Antibody Fv variants against a Sulfolobaceae VapB-type antitoxin

Target, the antitoxin or possibly one domain of it: MVKIKIVREWYEILRRIAQNRKISISEIIIEIMTKEEECLNLPFVSSTSFKEINVSINNKYSKAEIEDKIRYFLFCR

Starting Fv: VH: QVQLQQWGAGLLKPSETLSLTCAVYGGSISRGLWSWIRQPPGKGLEWIGEINHGGNALYNPSLKSRVTMSVDTSKNQFSLKVSSVTAADTAVYFCARFDHRTRGMAVWGKGTTVTVSS VL: QSVLTQPPSASGTPGQRVSISCSGSSSNIGSSAVWWYQQLPGTAPKLLIFFDKKRPSGVPDRFSGSKSGTSASLAISGLRSEDEADYYCAASDRYANAMVFGTGTKVTVL

The two are predicted to dock like this:
Amino acid sequence: MVKIKIVREWYEILRRIAQNRKISISEIIIEIMTKEEECLNLPFVSSTSFKEINVSINNKYSKAEIEDKIRYFLFCR
Amino acid sequence: QVQLQQWGAGLLKPSETLSLTCAVYGGSISRGLWSWIRQPPGKGLEWIGEINHGGNALYNPSLKSRVTMSVDTSKNQFSLKVSSVTAADTAVYFCARFDHRTRGMAVWGKGTTVTVSS
Amino acid sequence: QSVLTQPPSASGTPGQRVSISCSGSSSNIGSSAVWWYQQLPGTAPKLLIFFDKKRPSGVPDRFSGSKSGTSASLAISGLRSEDEADYYCAASDRYANAMVFGTGTKVTVL
């Protein structure tokens, strides 16, 4: 289990994607880290508001690495 | 294996628009994040901005009002324009590609020297 | 505009260890990964370190990175003449929504 902070707007987007795929938020994050998927190219959003979640992922990934990969998946950046 | 070749006018007068182009070989622009960086003579690196393959850009706030980046997927190229140049825009300009795995700028063009005359 | 602060220079003799600091803030180094770039004279920069301490393929293990709080450090052990270059740290800044570079450090091999 790795505890991570996600920009709240990014969490809400991921939650909707996970809902559509009928998987959990932790499972969509695992897919982002382990699968090569095309990024979504959504308009970039950010803020200083965060959501903290626990992810059942291999702890070889740093928190900064996970955040960077989520950003890339959502915004292609 | 990805390679970048860049070109553009190297000598400008004040108030002109700087226009540079970067062509991508050995890879597709539709699978990347692309950046421009400049380095004034004898000084450090300054990130100008980045653009993804869908044309969404993010710019250095200090330059944002004068900078435009664009992508031409049919030509496998991306470009930079800097309007209203002054002597302060004299620099070597680099294009670069972010690497998917490292998320760093791992492939760089050779640079284009741009001089703004007084 | 945010900038990451590095010492302007560092030096050592062959075989010595040289360290370069990179000082930032909570909005950049404190909340972002850190990258390091090496720029040999007359060349484009080369990615040297990513995600604080990882090395790309082909970068020797005598280059190491670390991060603590709002500061990062690059260390060069077993210093060689070919390490004479400018070194830049980089990170994302959350408030600027921008990549920021350090001021750069010229490493001289004596």

Numbering is sequential along each chain. Binder residues carry VH or VL, and unprefixed residues belong to the target. The site centres on a helical face bearing E65, E67, D68, R71 and Y72, together with the terminal C76 and R77. Around it lie I32 to E37, the loop residues N41 and F44, and F50 on a strand. All structures and binding outcomes here come from computation, and none is measured. Each candidate is compared with its parent, the best design so far.

Candidate 1 combines VL F51W and VL N97D. VL F51 rests against E65 and D68, while VL N97 only grazes F44 and S46. The predicted outcome is a large loss of binding. No reliable pose emerges, so contacts cannot show which substitution is responsible.

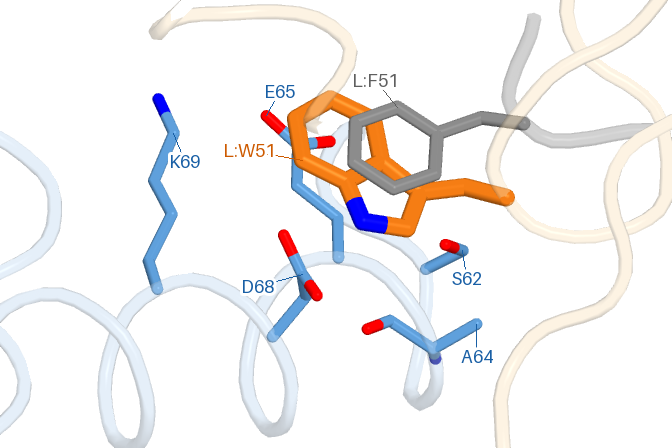
VL F51W near S62, A64, E65, D68 and K69, with the old side chain gray, the new one orange and target residues blue. Each close-up shows one of several predicted models, with close polar atoms joined by dashes; the text follows the consensus of the predictions, so the two can differ.

Candidate 2 carries VH G54K, VL S32R and VL F51K. VH G54 brushes N41, VL S32 brushes A64, and VL F51 lies on E65 and D68. The modelled binder performs much like the parent, which stays. In a shifted pose, VH K54 forms a salt bridge with E38 and lies against N41 and C76, VL R32 nears the like-charged R71, and VL K51 has no stable contact. The salt bridges from VH R103 to D68 and VL K54 to E65 disappear, so gains and losses may cancel.

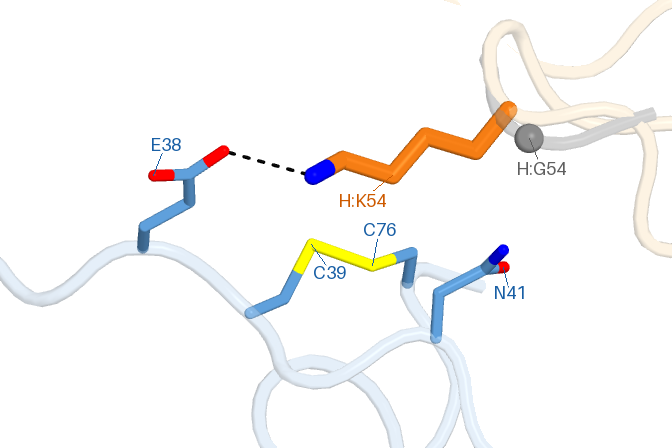
VH G54K with target E38, C39, N41 and C76.

Candidate 3 makes VH E50Y, VH N56D and VL R94F. VH E50 pairs with the charge of R77, VH N56 hydrogen-bonds to N41 and R77, and VL R94 lies on F50 while pairing with E67. Per the model, the set probably lowers affinity. The pose is uncertain, though removing the charges behind the salt bridges is a plausible cost.

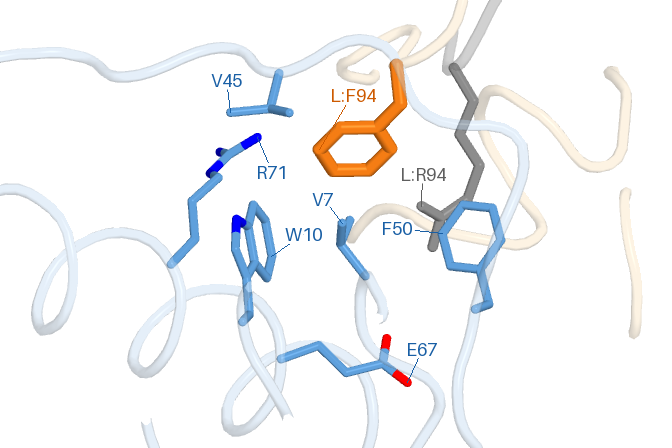
VL R94F with target V7, W10, V45, F50, E67 and R71.

Candidate 4 brings together VH R31K, VL S32Y and VL K54S. VH R31 and VL S32 scarcely reach E36 and A64, respectively, and VL K54 forms a salt bridge with E65. Under this variant, interaction is expected to be strongly disfavoured. There is no dependable pose, but the lost charge or the added bulk beside the helix could contribute.

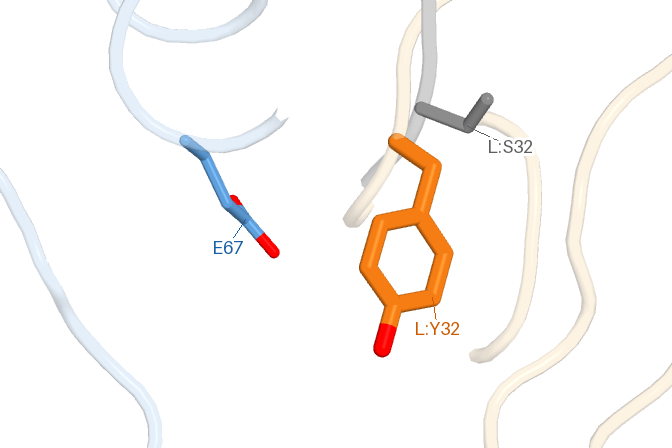
VL S32Y with target E67.

Candidate 5 pairs VH A57D with VH L58Y in CDR-H2. VH A57 just reaches R77, and VH L58 sits against it. This form is predicted to grip the target far more tightly, and it becomes the parent. VH Y58 spans F44 and R77, while VH D57 has no lasting contact. VH R103 and VL F51 now also meet K69, and VL N97 hydrogen-bonds to R77. The broader aromatic ring may help seat the Fv, but its effect cannot be separated from that of the aspartate.

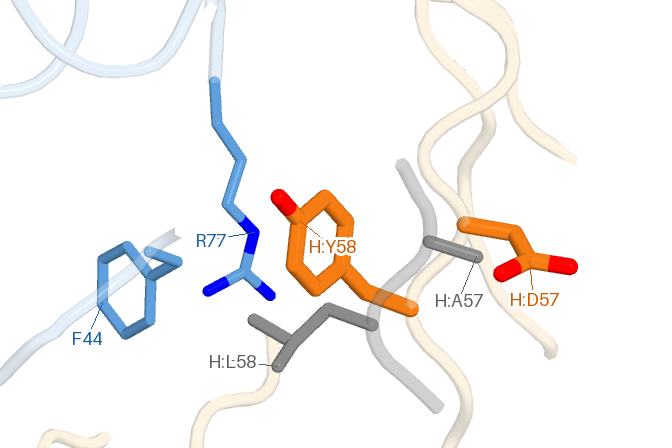
VH L58Y and VH A57D with target F44 and R77.

Candidate 6 makes VL A96T and VL N97D in CDR-L3. VL A96 has no stable contact, and VL N97 lies on F44 and hydrogen-bonds to R77. The sequence containing both is computed to bind more loosely. VL D97 keeps F44 and forms a salt bridge with R77, but VH Y58 leaves F44 and VH N52 loses its hydrogen bond to the F75 backbone. Those losses may outweigh the new charge pair.

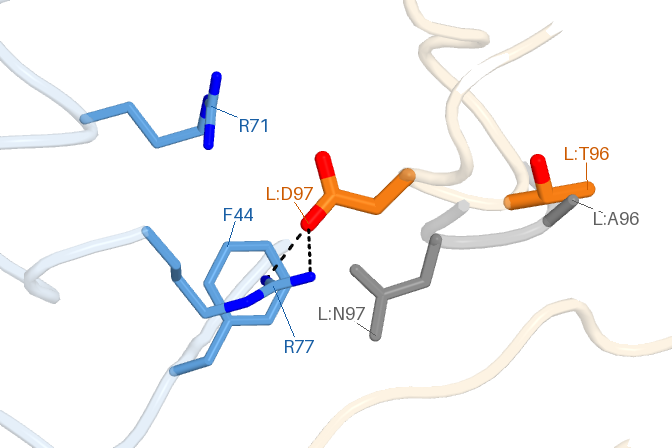
VL N97D and VL A96T with target F44, R71 and R77.

Candidate 7 carries VH R31N, VH L33I and VL R94K. VH R31 grazes E38, VH L33 rests on R77, and VL R94 engages F50 and E67. The outcome is a large predicted loss of binding, with no trustworthy pose. Isoleucine stays hydrophobic and lysine stays positive, so shape and reach may matter, although the charge removed at VH 31 could also contribute.

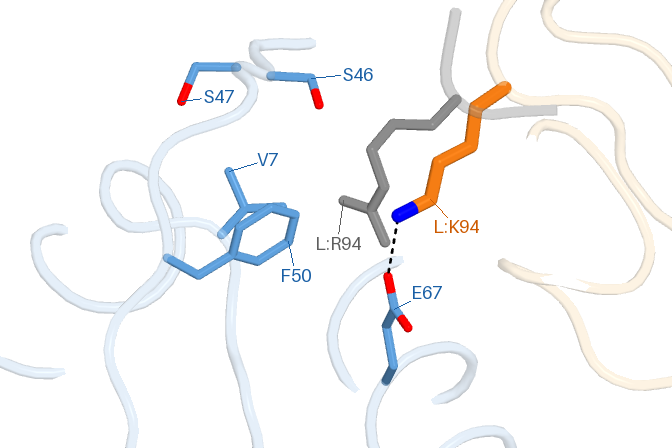
VL R94K with target V7, S46, S47, F50 and E67.

Candidate 8 combines VH N52T, VH Y58E and VL A33W. VH N52 hydrogen-bonds to N41 and the F75 backbone and touches C76, VH Y58 covers F44 and R77, and VL A33 skims A64. In the model, the binder falls far short of the parent and cannot be placed reliably. Threonine may be too short to replace the amide's hydrogen bonds, and tryptophan may crowd the helix.

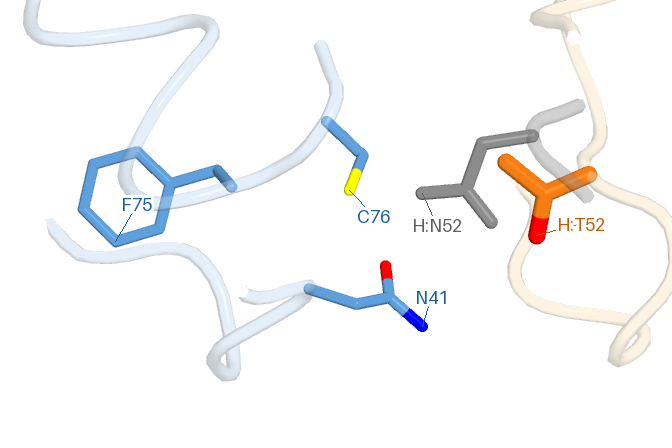
VH N52T, laid onto the parent's pose, with target N41, F75 and C76.

Candidate 9 makes VH Y58M, VL F51T and VL R94I. VH Y58 lies on F44 and R77, VL F51 covers E65, D68 and K69, and VL R94 meets F50 and E67. Per the model, these probably lower affinity sharply. The pose is unresolved, and trimming large side chains across the site may remove too much contact surface.

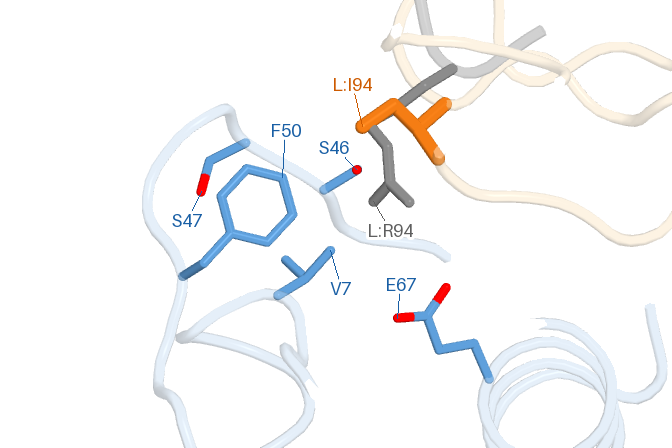
VL R94I with target V7, S46, S47, F50 and E67.

Candidate 10 has VH L33I, VH Y58L and VL F51L. Both old VH residues touch R77, the tyrosine also touches F44, and VL F51 lies along the helix. Interaction is predicted to be heavily disfavoured, and no clear pose forms. The starting design holds a pose with VH L58, which casts more suspicion on the other two substitutions.

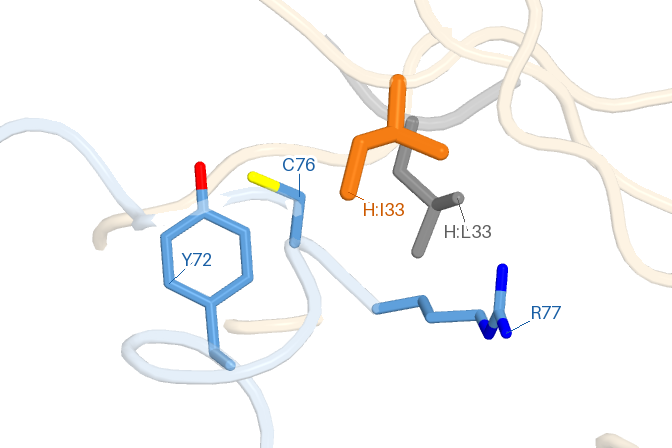
VH L33I with target Y72, C76 and R77.

Candidate 11 combines VH Y58L, VL S32R and VL N97D. VH Y58 and VL N97 each contact F44 and R77, and VL S32 grazes A64. This form is predicted to grip more tightly and becomes the parent, with VH D57 retained. VL D97 forms salt bridges with R71 and R77, while VH L58 only brushes R77 and VL R32 only brushes A64. VH N52 moves its backbone partner from F75 to C76 but loses its packing there, and VL R94 eases off F50. An acid between the target's arginines is a plausible benefit, though candidates 1 and 6 suggest that it depends on the accompanying residues.

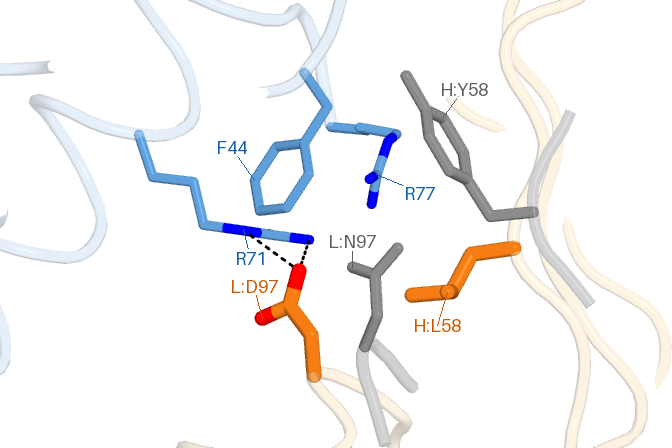
VL N97D and VH Y58L with target F44, R71 and R77.

Candidate 12 carries VH F98S, VH H100R and VL A96T. VH H100, in CDR-H3, rests on Y72, and the other two have no persistent contact. The sequence is computed to bind more tightly, and all three substitutions pass into the new parent. VH R100 keeps Y72 and hydrogen-bonds to the backbone of I32 and K35, and VH L33 also settles on Y72. VH S98 makes no stable contact, and VL T96 just reaches R77. Arginine's length and hydrogen-bond donors suit backbone carbonyls, which may explain the gain, although the substitution is not tested alone.

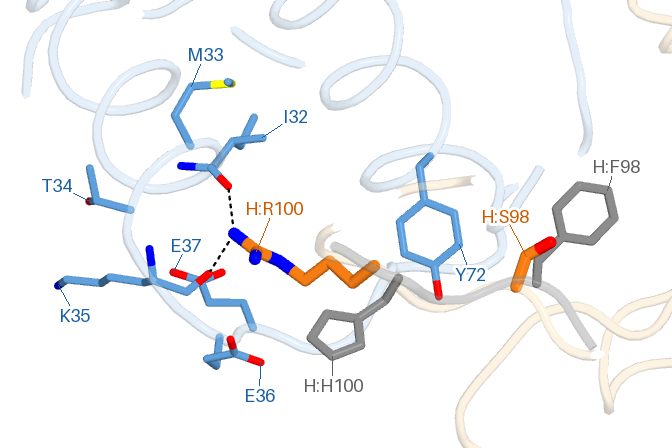
VH H100R and VH F98S with target I32 through E37 and Y72.

Candidate 13 pairs VH L58Y with VL R32E. VH L58 skims R77, and VL R32 now sits near the like-charged R71. The predicted outcome is a steep loss of binding. VH Y58 rests on R77, and VL E32 forms a salt bridge with R71 but also approaches the acidic E67. VL R94 regains its pairing with E67, while VH R100 loses its bonds to I32 and K35. The new repulsion and the lost backbone bonds may outweigh the added salt bridges.

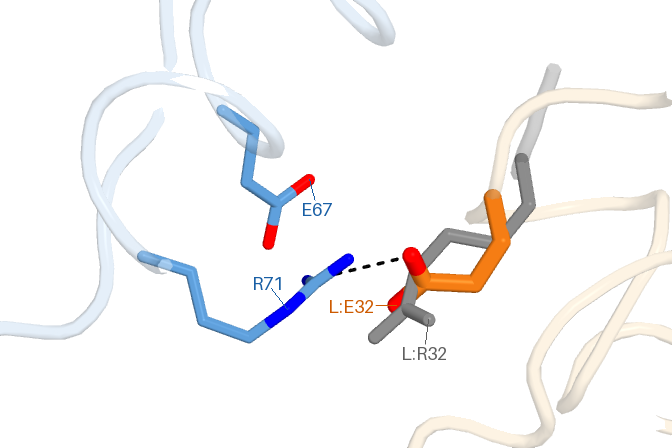
VL R32E with target E67 and R71.

Candidate 14 makes VH R31S, VL S31N and VL A33I. VH R31 has no stable contact, VL S31 grazes A64 and E67, and VL A33 grazes A64. The modelled binder underperforms the parent. The first two positions change little, but VL I33 presses on A64 and D68 and the pose shifts. VH E50 pairs with R77 and VH N56 bonds to the L42 and F75 backbone, while VH R100 releases I32 and K35 and VH L33 leaves Y72. Added bulk against the helix may displace VH.

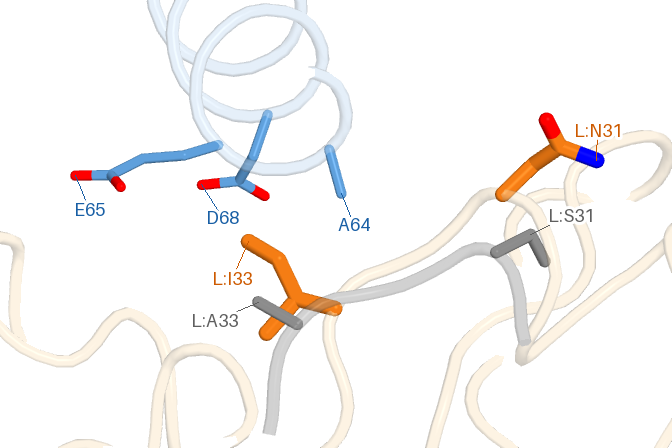
VL A33I and VL S31N with target A64, E65 and D68.

Candidate 15 has VL A33T and VL K53N. VL A33 lightly touches A64, and VL K53 has no regular partner on the target. Per the model, the pair probably lowers affinity. VL T33 lies against A64 and E65, and VL N53 stays unengaged. VH E50 recovers R77 and VH R100 hydrogen-bonds to Y72, but the bonds to I32 and K35 again vanish, as does the contact of VH L33 with Y72. The repeated pattern suggests little spare room at VL 33.

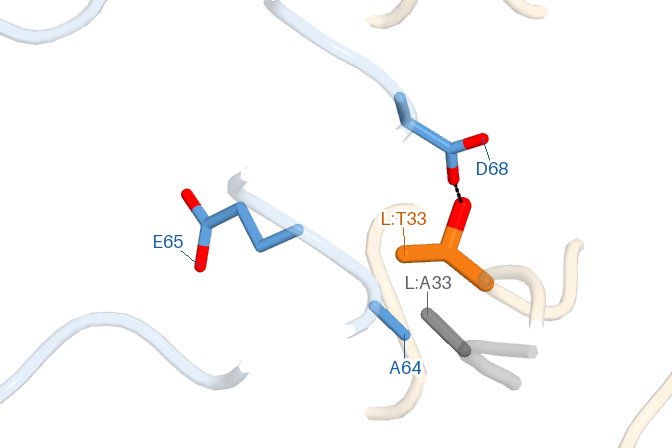
VL A33T with target A64, E65 and D68.

Candidate 16 combines VH D57A, VH R101P and VL R94L. VH D57 has no lasting contact, the VH R101 backbone hydrogen-bonds to K69, and VL R94 now only brushes F50. Under this variant, interaction is expected to be strongly disfavoured. VL L94 lies on F50 and bonds through its backbone to S46, and neighbouring VL residues gain T48 and F44. However, VH P101 hardly reaches K69, and VH L33 leaves Y72. Proline restricts the backbone and lacks an amide hydrogen, so it may disturb CDR-H3, though the other substitutions could share the cost.

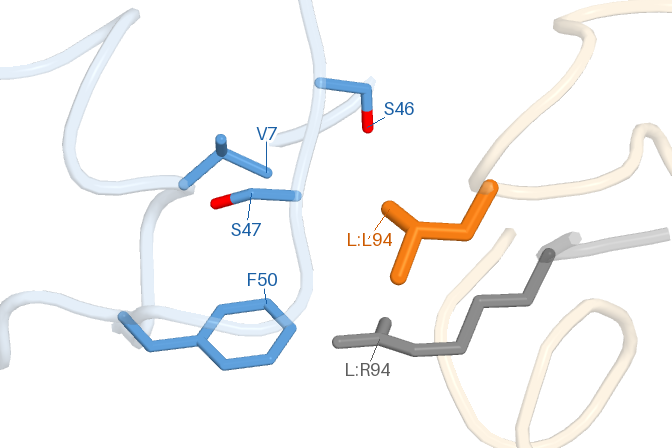
VL R94L with target V7, S46, S47 and F50.

Candidate 17 carries VH R103Y, VL R32D and VL R94Y. VH R103 lies on D68 and Y72, forms a salt bridge with D68 and hydrogen-bonds to the R77 backbone. Both it and VL R32 are near R71, and VL R94 grazes F50. This form is predicted to grip far less tightly, and no credible pose results. Tyrosine cannot reproduce the charge pair with D68, which is one possible cause.

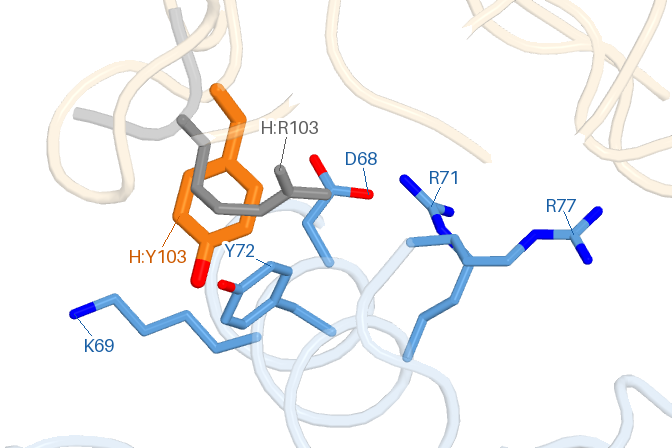
VH R103Y with target D68, K69, R71, Y72 and R77.

The best design overall is candidate 12, which is predicted to bind far better than the start. It differs by VH A57D, VH F98S, VH H100R, VL S32R, VL A96T and VL N97D.

Final Fv: VH: QVQLQQWGAGLLKPSETLSLTCAVYGGSISRGLWSWIRQPPGKGLEWIGEINHGGNDLYNPSLKSRVTMSVDTSKNQFSLKVSSVTAADTAVYFCARSDRRTRGMAVWGKGTTVTVSS VL: QSVLTQPPSASGTPGQRVSISCSGSSSNIGSRAVWWYQQLPGTAPKLLIFFDKKRPSGVPDRFSGSKSGTSASLAISGLRSEDEADYYCAASDRYTDAMVFGTGTKVTVL

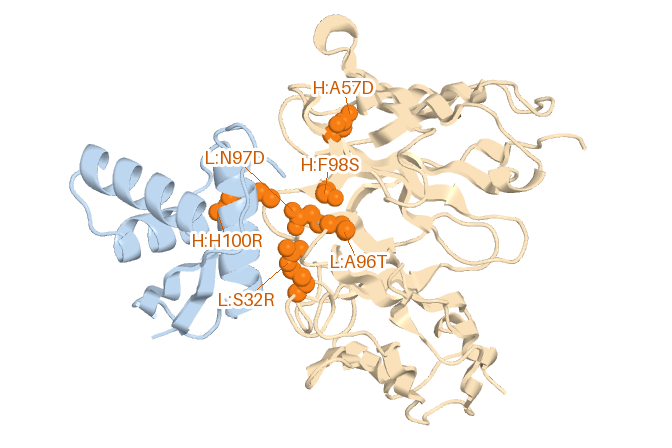
The whole final complex, with the target pale blue, the binder pale orange and side chains that differ from the start as orange spheres.

The predictions favour an interface built around Y72, with CDR-H3 carrying much of it. That means arginine at VH 100 to reach the I32 and K35 backbone, a backbone at VH 101 free to bond with K69, and arginine at VH 103 to engage D68, Y72 and R77. Leucine at VH 33 adds packing on Y72, and asparagine at VH 52 supplies an amide beside N41 and C76.

On VL, they favour an acid at 97 facing R77, in this sequence context, with phenylalanine at 51 along the helix, lysine at 54 opposite E65 and a small residue at 33. Arginine is accepted at VL 32 despite the nearby R71. Every candidate replacing VL R94 ranks lower, although its sparse final contacts do not explain why. VH 58 shows no consistent preference between leucine and tyrosine.

The predictions argue against bulk at VL 33, acids or tyrosine at VL 32, isoleucine at VH 33 and proline at VH 101, and against gaining salt bridges at the expense of the hydrogen bonds from VH R100 to the target backbone. Every candidate changes more than one residue, so each of these preferences is an inference.